# A helical minibinder against the strands of a DUF3617 family protein

A surface built from β-strands poses a chemical problem for a helical binder. Much of its backbone is already hydrogen-bonded, so a helix must recognize it mainly through side chains, burying nonpolar groups without stranding polar ones. The target here, a DUF3617 family protein from Erythrobacteraceae, presented strands and loops that mixed glycine and hydrophobic residues with glutamine and arginine.

Target sequence: MVRERAVRLAFAAAAAFFAMSWPVAAQAPELAMLDQLDKGNWQLRLRTDGSQRSICVRTGRELIQIRHRQSGCSHFVVQDEPNEVTVQYTCRGDGYGRTTIRREGNALVQIRSQGIQGGAPFSLEGEARRTGAC

Starting minibinder, 74 residues: SEIEELFRMMEEAIKTDDPDLLIKFFLRALSYAKRGGVKEVKELIRRLMEIYKERDPMQYESPKDFYKYVEKLQ

A model of the two together, with the target as the first chain:
């Protein structure tokens, strides 16, 4: 154990390990998990009120603004993991939302979203599943 | 009391800067306002607005908009 660590540190590769530990340059593309989702029509089924909604998914980002339909909102990535992302978005003059998307497969995600729209707080929880072509 | 619980939740959300706790506070506060607690909720939100205006101007808009929404419940 100690012997193996000393051998690893003594290698000329120590400088290569520093060069390879370039964490800023090694970051994956932002929200890469959403890029893995199958394109097509998805049905979002909300457990909170039983409602359902169709969403045409092209980039995966269509699943972020569940409550706010307008464009021009700013997005902040809060969590960006291989199977779970959290994005907070702000729509100036109409509130914000914070959406967590957890991947269970490329055609199935769990979505939680909460925030304020038009002054009214909201909390949504549900499942989105690809059902076919748009 | 329920208003005291709301006040403690608001204080914790401010202290921790936890957006999930803040939204839970807004949801519970709305529920209380709908059950006749509009006056008490407006007082809590006014205090939250004062704090955010000084410490976190980017988040001031949400409590301001909620305050206006609660006013319309009267």
């Amino acid at each position: 154990m100690v012997r193996e660590r000393a051998v690893r540190l003594a290698f000329a590769a120590a400088a290569a390990f520093f060069a390879m530990s370039w964490p800023v340059a090694a970051q994956a593309p932002e929200l890469a998990m959403l890029d893995q989702l199958d394109k097509g029509n998805w049905q979002l089924r909300l457990r909170t009120d039983g409602s359902q909604r169709s969403i045409c998914v092209r980039t995966g980002r269509e699943l972020i603004q569940i409550r706010h339909r307008q464009s021009g909102c700013s997005h902040f990535v809060v969590q960006d993991e291989p199977n779970e992302v959290t994005v907070q978005y702000t729509c100036r003059g109409d509130g914000y939302g914070r959406t967590t998307i957890r991947r269970e497969g490329n055609a199935l995600v769990q979505i939680r979203s909460q925030g304020i729209q038009g002054g009214a707080p909201f909390s949504l929880e549900g499942e989105a599943r690809r059902t076919g072509a748009c | 009391s329920e208003i005291e619980e709301l006040f403690r939740m608001m204080e914790e959300a401010i202290k921790t800067d936890d957006p999930d706790l803040l939204i839970k506070f807004f949801l519970r506060a709305l529920s209380y306002a709908k059950r006749g607690g509009v006056k008490e909720v407006k007082e809590l939100i006014r205090r939250l607005m004062e704090i955010y205006k000084e410490r976190d101007p980017m988040q001031y808009e949400s409590p301001k908009d909620f305050y206006k929404y609660v006013e319309k419940l009267q």

Structures and outcomes alike were computed, and none was confirmed by experiment. Each design was made from the best one so far, called the incumbent, and compared with it. All substitutions were in the binder.

## The face of helix 2

The first design carried D20E/I23L/F66W. On binder helix 2, D20 had hydrogen-bonded to target Q114 and I23 had rested against target Q114 and G115, while F66 on helix 4 had touched target P121. Computationally, the variant bound far less well than the incumbent. It could not be placed reliably on the target, and the loss could not be assigned to any one substitution.

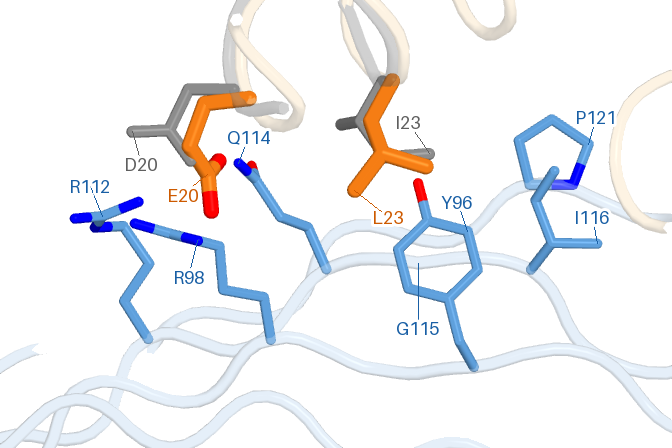
I23L and D20E laid onto the earlier design's pose near target R112, Q114 and G115, with old side chains gray, new ones orange and target residues blue. Each close-up shows one of several predicted models, with close polar atoms joined by dashes; the text goes by what most predictions agree on, which may be fewer bonds.

I23A/Y69I altered the binder isoleucine over target Q114 and G115, along with the helix 4 tyrosine that had covered target G119 and A120. The pair was predicted to be strongly unfavorable for binding, and no dependable complex emerged. Both side chains became smaller, so lost packing surface was a plausible cause.

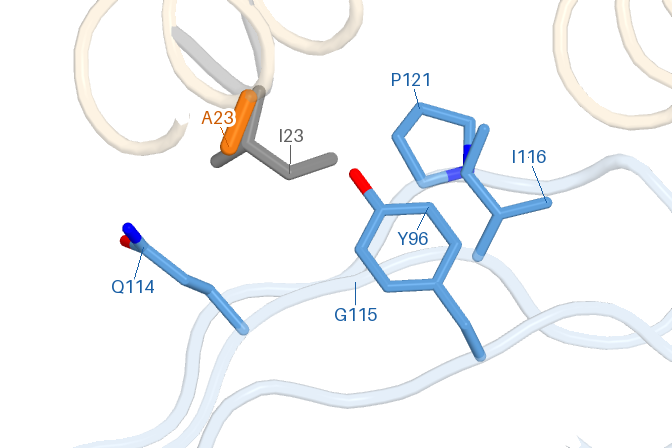
I23A laid onto the earlier design's pose beside target Q114, G115 and I116.

In F26I/L27V, both substitutions fell on helix 2, where F26 had met target I116 and P121, and L27 had met target P121 and F122. This variant was expected to leave the binder much less able to bind. Its position on the target was uncertain. Shorter, β-branched side chains may have reached the target poorly or suited the helix less well.

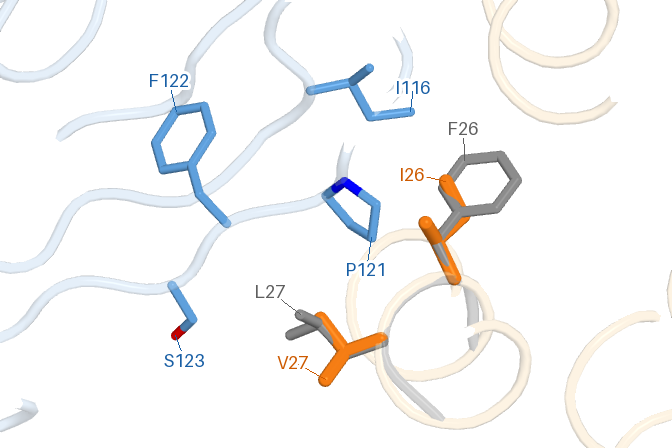
F26I/L27V laid onto the earlier design's pose near target I116, P121 and F122.

I23L was then made alone, at the contact with target Q114 and G115. The computed verdict was strongly unfavorable, again without a trustworthy binding orientation. This substitution was therefore enough to produce a large loss without its two earlier partners. Leucine and isoleucine are isomers of similar hydrophobicity, which pointed to shape as the cause. Glycine leaves the target backbone exposed, and the branching of isoleucine may have fitted that shallow spot closely.

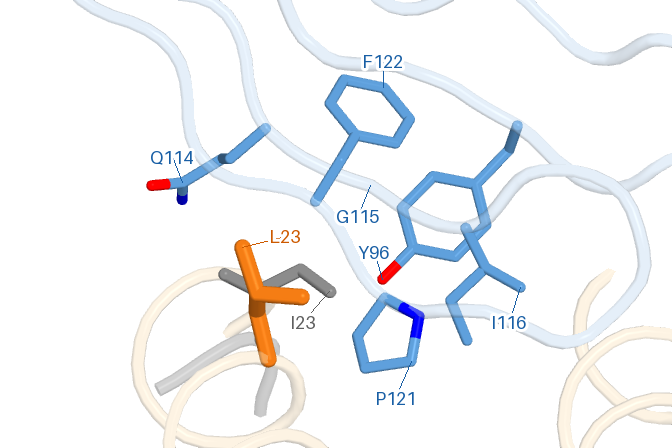
I23L beside target Q114, G115 and I116.

## The start of helix 2

D20N replaced the carboxylate that had hydrogen-bonded to target Q114 with an amide. With this substitution, the binder was predicted to bind about equally well, and the starting design remained the incumbent. N20 kept the hydrogen bond, and binder I23 gained a contact with target P121. The negative charge thus seemed dispensable in this setting.

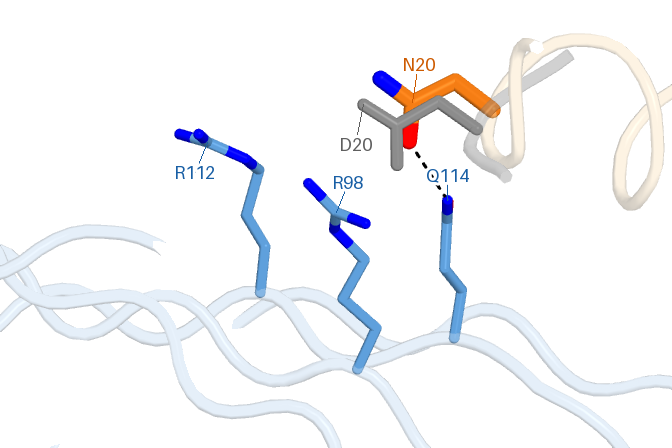
D20N with target R98, R112 and Q114.

At the neighboring position, P19F replaced a proline that had only grazed target R98. As modeled, it appeared to enhance binding greatly, and this design became the incumbent. F19 lay against target Y96, R98 and Q114. An aromatic ring can pack against both another ring and the flat ends and methylene groups of arginine and glutamine, so it probably put a little-used patch to work.

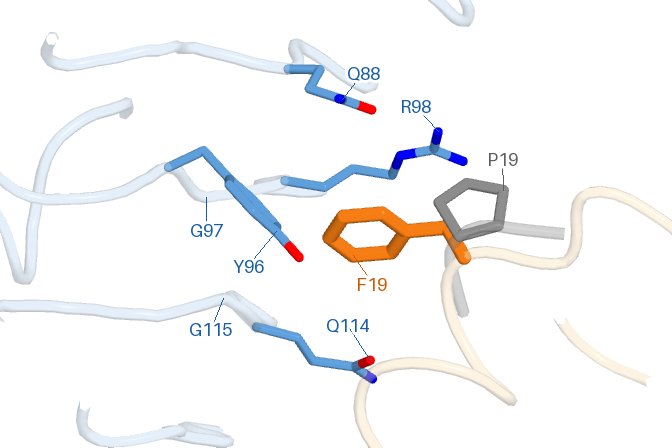
P19F with target Y96, R98 and Q114.

## Helix 2 and its neighbors

With F19 in place, I23V/F26Y shortened the binder side chain over target Q114 and G115 and added a hydroxyl to the ring against target I116 and P121. In the calculation, this design compared very unfavorably with the incumbent. Both residues kept their partners, and binder M58 gained a contact with target R92, so the contacts alone did not explain the loss. Looser packing at position 23 or a poorly accommodated hydroxyl at position 26 could have contributed.

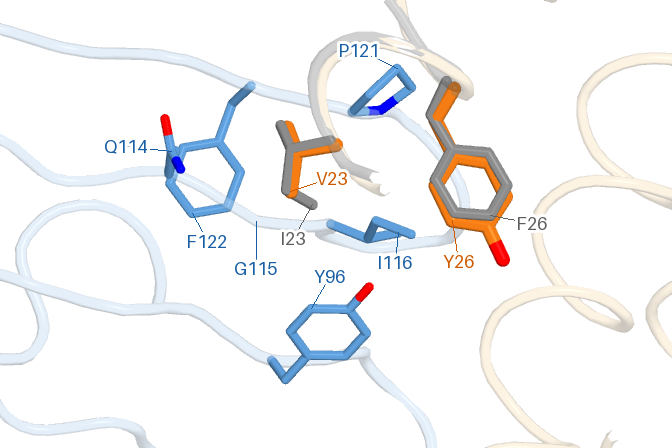
I23V/F26Y near target Q114, G115, I116 and P121.

I45V trimmed a helix 3 residue that had made no persistent contact with the target. It was predicted to be neutral for binding and was not retained. V45 also stayed off the interface, and the fold presumably tolerated the loss of one carbon.

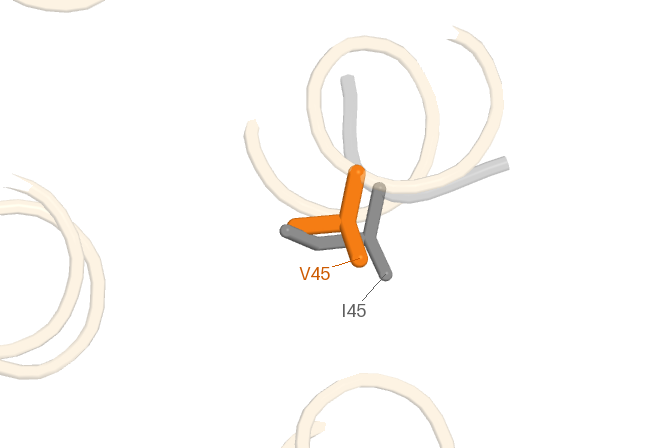
I45V, with no target residue near enough to be drawn.

F26H placed an imidazole where the binder's phenyl ring had met target I116 and P121. The variant was expected to be less able to bind, and F26 stayed. H26 touched the same partners and binder I23 gained target I116, but binder S62 lost its contact with target Y96. The smaller, more polar ring was probably a poorer match for two nonpolar side chains.

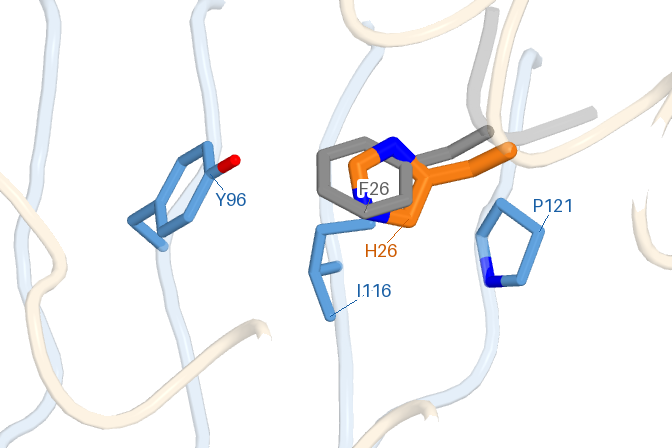
F26H with target Y96, I116 and P121.

F19W/L30Y/F66H changed the binder ring against target Y96, R98 and Q114, together with two residues that had touched target P121. The modeled verdict was strongly unfavorable, and the binder shifted on the target. W19 kept the old partners, added target Q88 and G97, and hydrogen-bonded to the backbone of target Q114. Y30 still touched target P121 and bonded to the backbone of target G119, while H66 moved to target I116 and G119.

Elsewhere, binder D17 formed a salt bridge with target R98, binder M58 and Q59 met target F76 and Q88 respectively, and binder S62 lost target Y96. The added contacts may have reflected a displaced binder that fitted less well, although no single substitution could be blamed.

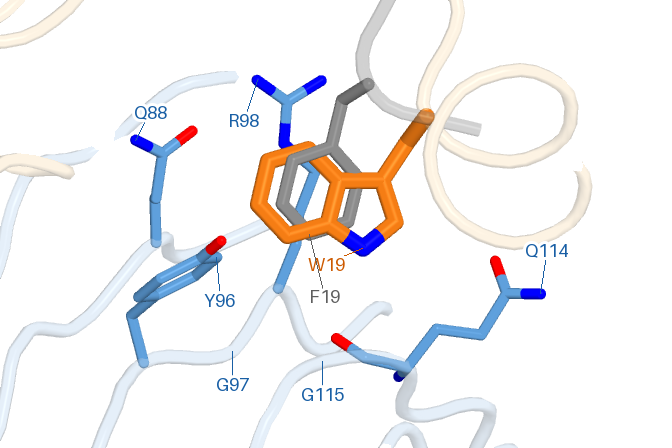
F19W among target Q88, Y96, G97, R98 and Q114.

## Helix 4 and the surrounding surface

S62N enlarged a helix 4 residue that had leaned on target Y96. With this change, the binder was predicted to bind worse, and the incumbent stood. N62 touched both Y96 and I116 of the target. The amide may have crowded this space, or shed water without gaining a hydrogen bond in return.

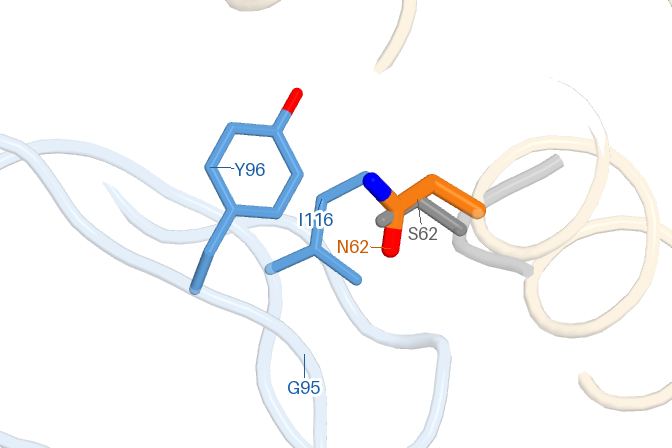
S62N near target G95, Y96 and I116.

I14V/K39E/L73Y changed residues on helices 1, 3 and 4, none of which had been in steady contact with the target. In the model, the combination appeared to enhance binding, and all three were carried forward. The new residues also made no steady target contact, leaving the gain unexplained by the interface. An indirect effect on the helical bundle was possible.

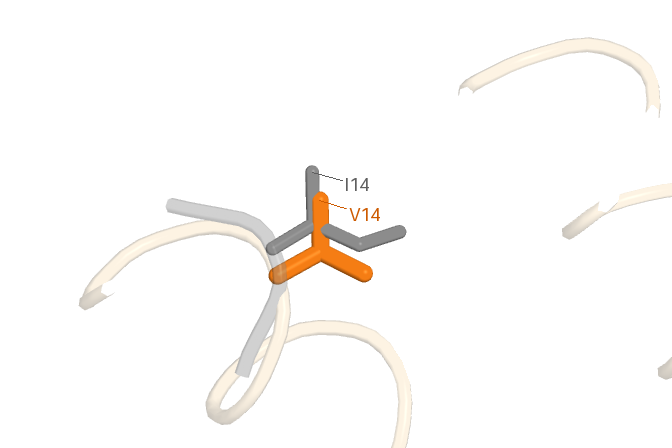
I14V, with no target residue within drawing distance.

S62G/K64R removed the binder serine side chain that had touched target Y96 and exchanged a nearby lysine that had no lasting target contact. Computationally, this design bound better than the incumbent and replaced it. G62 only brushed target Y96 and I116, R64 had no regular target partner, and binder E61 gained a salt bridge with target R92. Taken with S62N, the result suggested that less bulk at position 62 helped helix 4 settle, but the glycine was never tested alone.

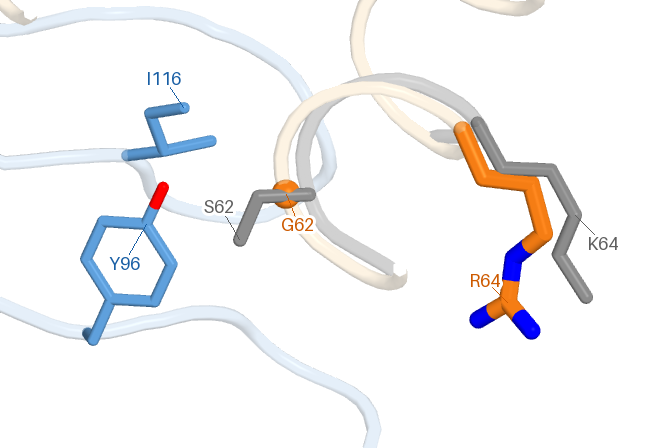
S62G/K64R with target Y96 and I116.

Back on helix 2, F26W enlarged the ring that had lain against target I116 and P121. The substitution was computed to be strongly unfavorable for binding and was discarded. W26 retained target P121 but lost I116, and the hydrogen bond from binder D20 to target Q114 disappeared. The indole was probably too large to sit as phenylalanine had. Together with F26H, this suggested that both size and polarity mattered here.

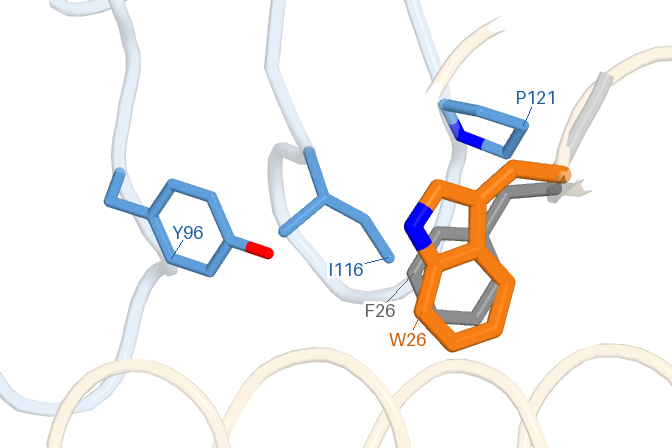
F26W beside target Y96, I116 and P121.

P63S replaced a helix 4 proline that had made only glancing contact with target Y96. The variant was expected to leave the binder better able to bind, and it became the incumbent. S63 had no steady target contact itself, but binder I23 gained target Y96, and binder M58 gained target Q88 and Y96. The hydrogen bond from binder D20 to target Q114 and the salt bridge from binder E61 to target R92 were lost. Removing the proline's constraint may have allowed packing that outweighed those polar interactions.

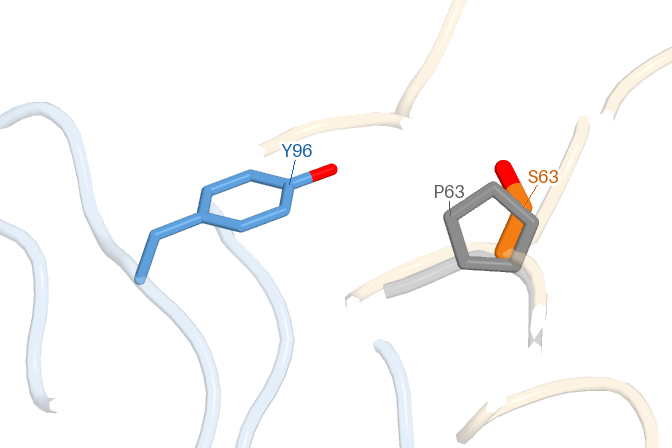
P63S near target Y96.

D65N/Y69W changed two helix 4 residues: D65 had skimmed target G119, and Y69 had covered target G119 and A120. The predicted verdict was neutral, and the pair was not kept. N65 lightly touched target G93 and G119, while W69 kept the tyrosine's partners. This edge of the site seemed to have room for a larger ring, unless the two substitutions offset each other.

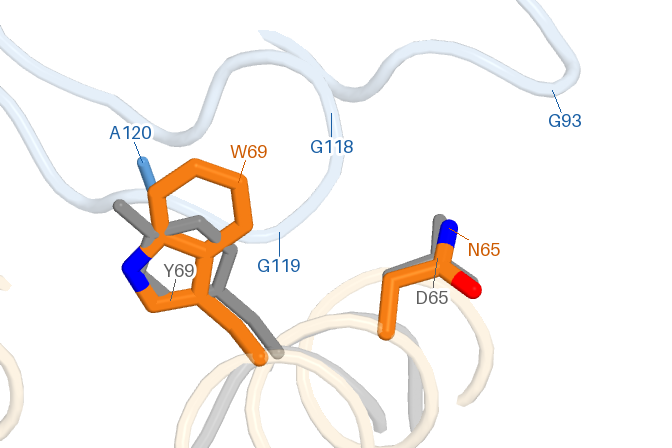
D65N/Y69W near target G93, G118, G119 and A120.

## The assembled interface

The best design overall carried I14V/P19F/K39E/S62G/P63S/K64R/L73Y. It was predicted to bind far better than the starting design, and its interface was modeled with confidence.

Final sequence: SEIEELFRMMEEAVKTDDFDLLIKFFLRALSYAKRGGVEEVKELIRRLMEIYKERDPMQYEGSRDFYKYVEKYQ

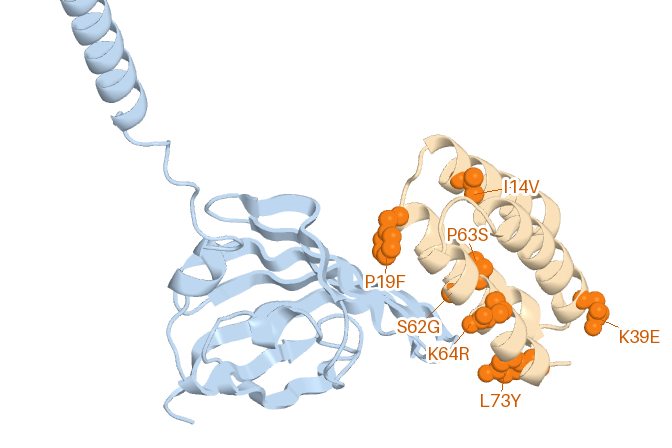
The whole final complex, with the target pale blue, the binder pale orange and side chains that differ from the start shown as orange spheres.

The predictions favored a closely fitted nonpolar face on binder helix 2. Phenylalanine at position 19 covered target Y96, R98 and Q114, isoleucine at 23 fitted against target Y96, Q114 and G115, and phenylalanine at 26 met target I116 and P121. Binder L27, L30 and F66 completed the hydrophobic cluster around target P121, although their individual requirements were never isolated.

Around this core, binder D20 ended in a salt bridge with target R112, though asparagine had served comparably in the starting design. On helix 4, an aromatic ring at position 69 covered target G119 and A120. Binder M58 lay against target Q88, T90 and Y96, and binder Q59 hydrogen-bonded to that tyrosine, but neither was varied. Nearby, the predictions favored serine over proline at 63, and glycine at 62 in combination with R64.

They disfavored leucine at 23, histidine or tryptophan at 26, asparagine at 62, and every combination that shortened I23 or altered the cluster around target P121. Overall, they favored extending the interface with a phenyl ring at position 19 while preserving the shapes of the central nonpolar side chains.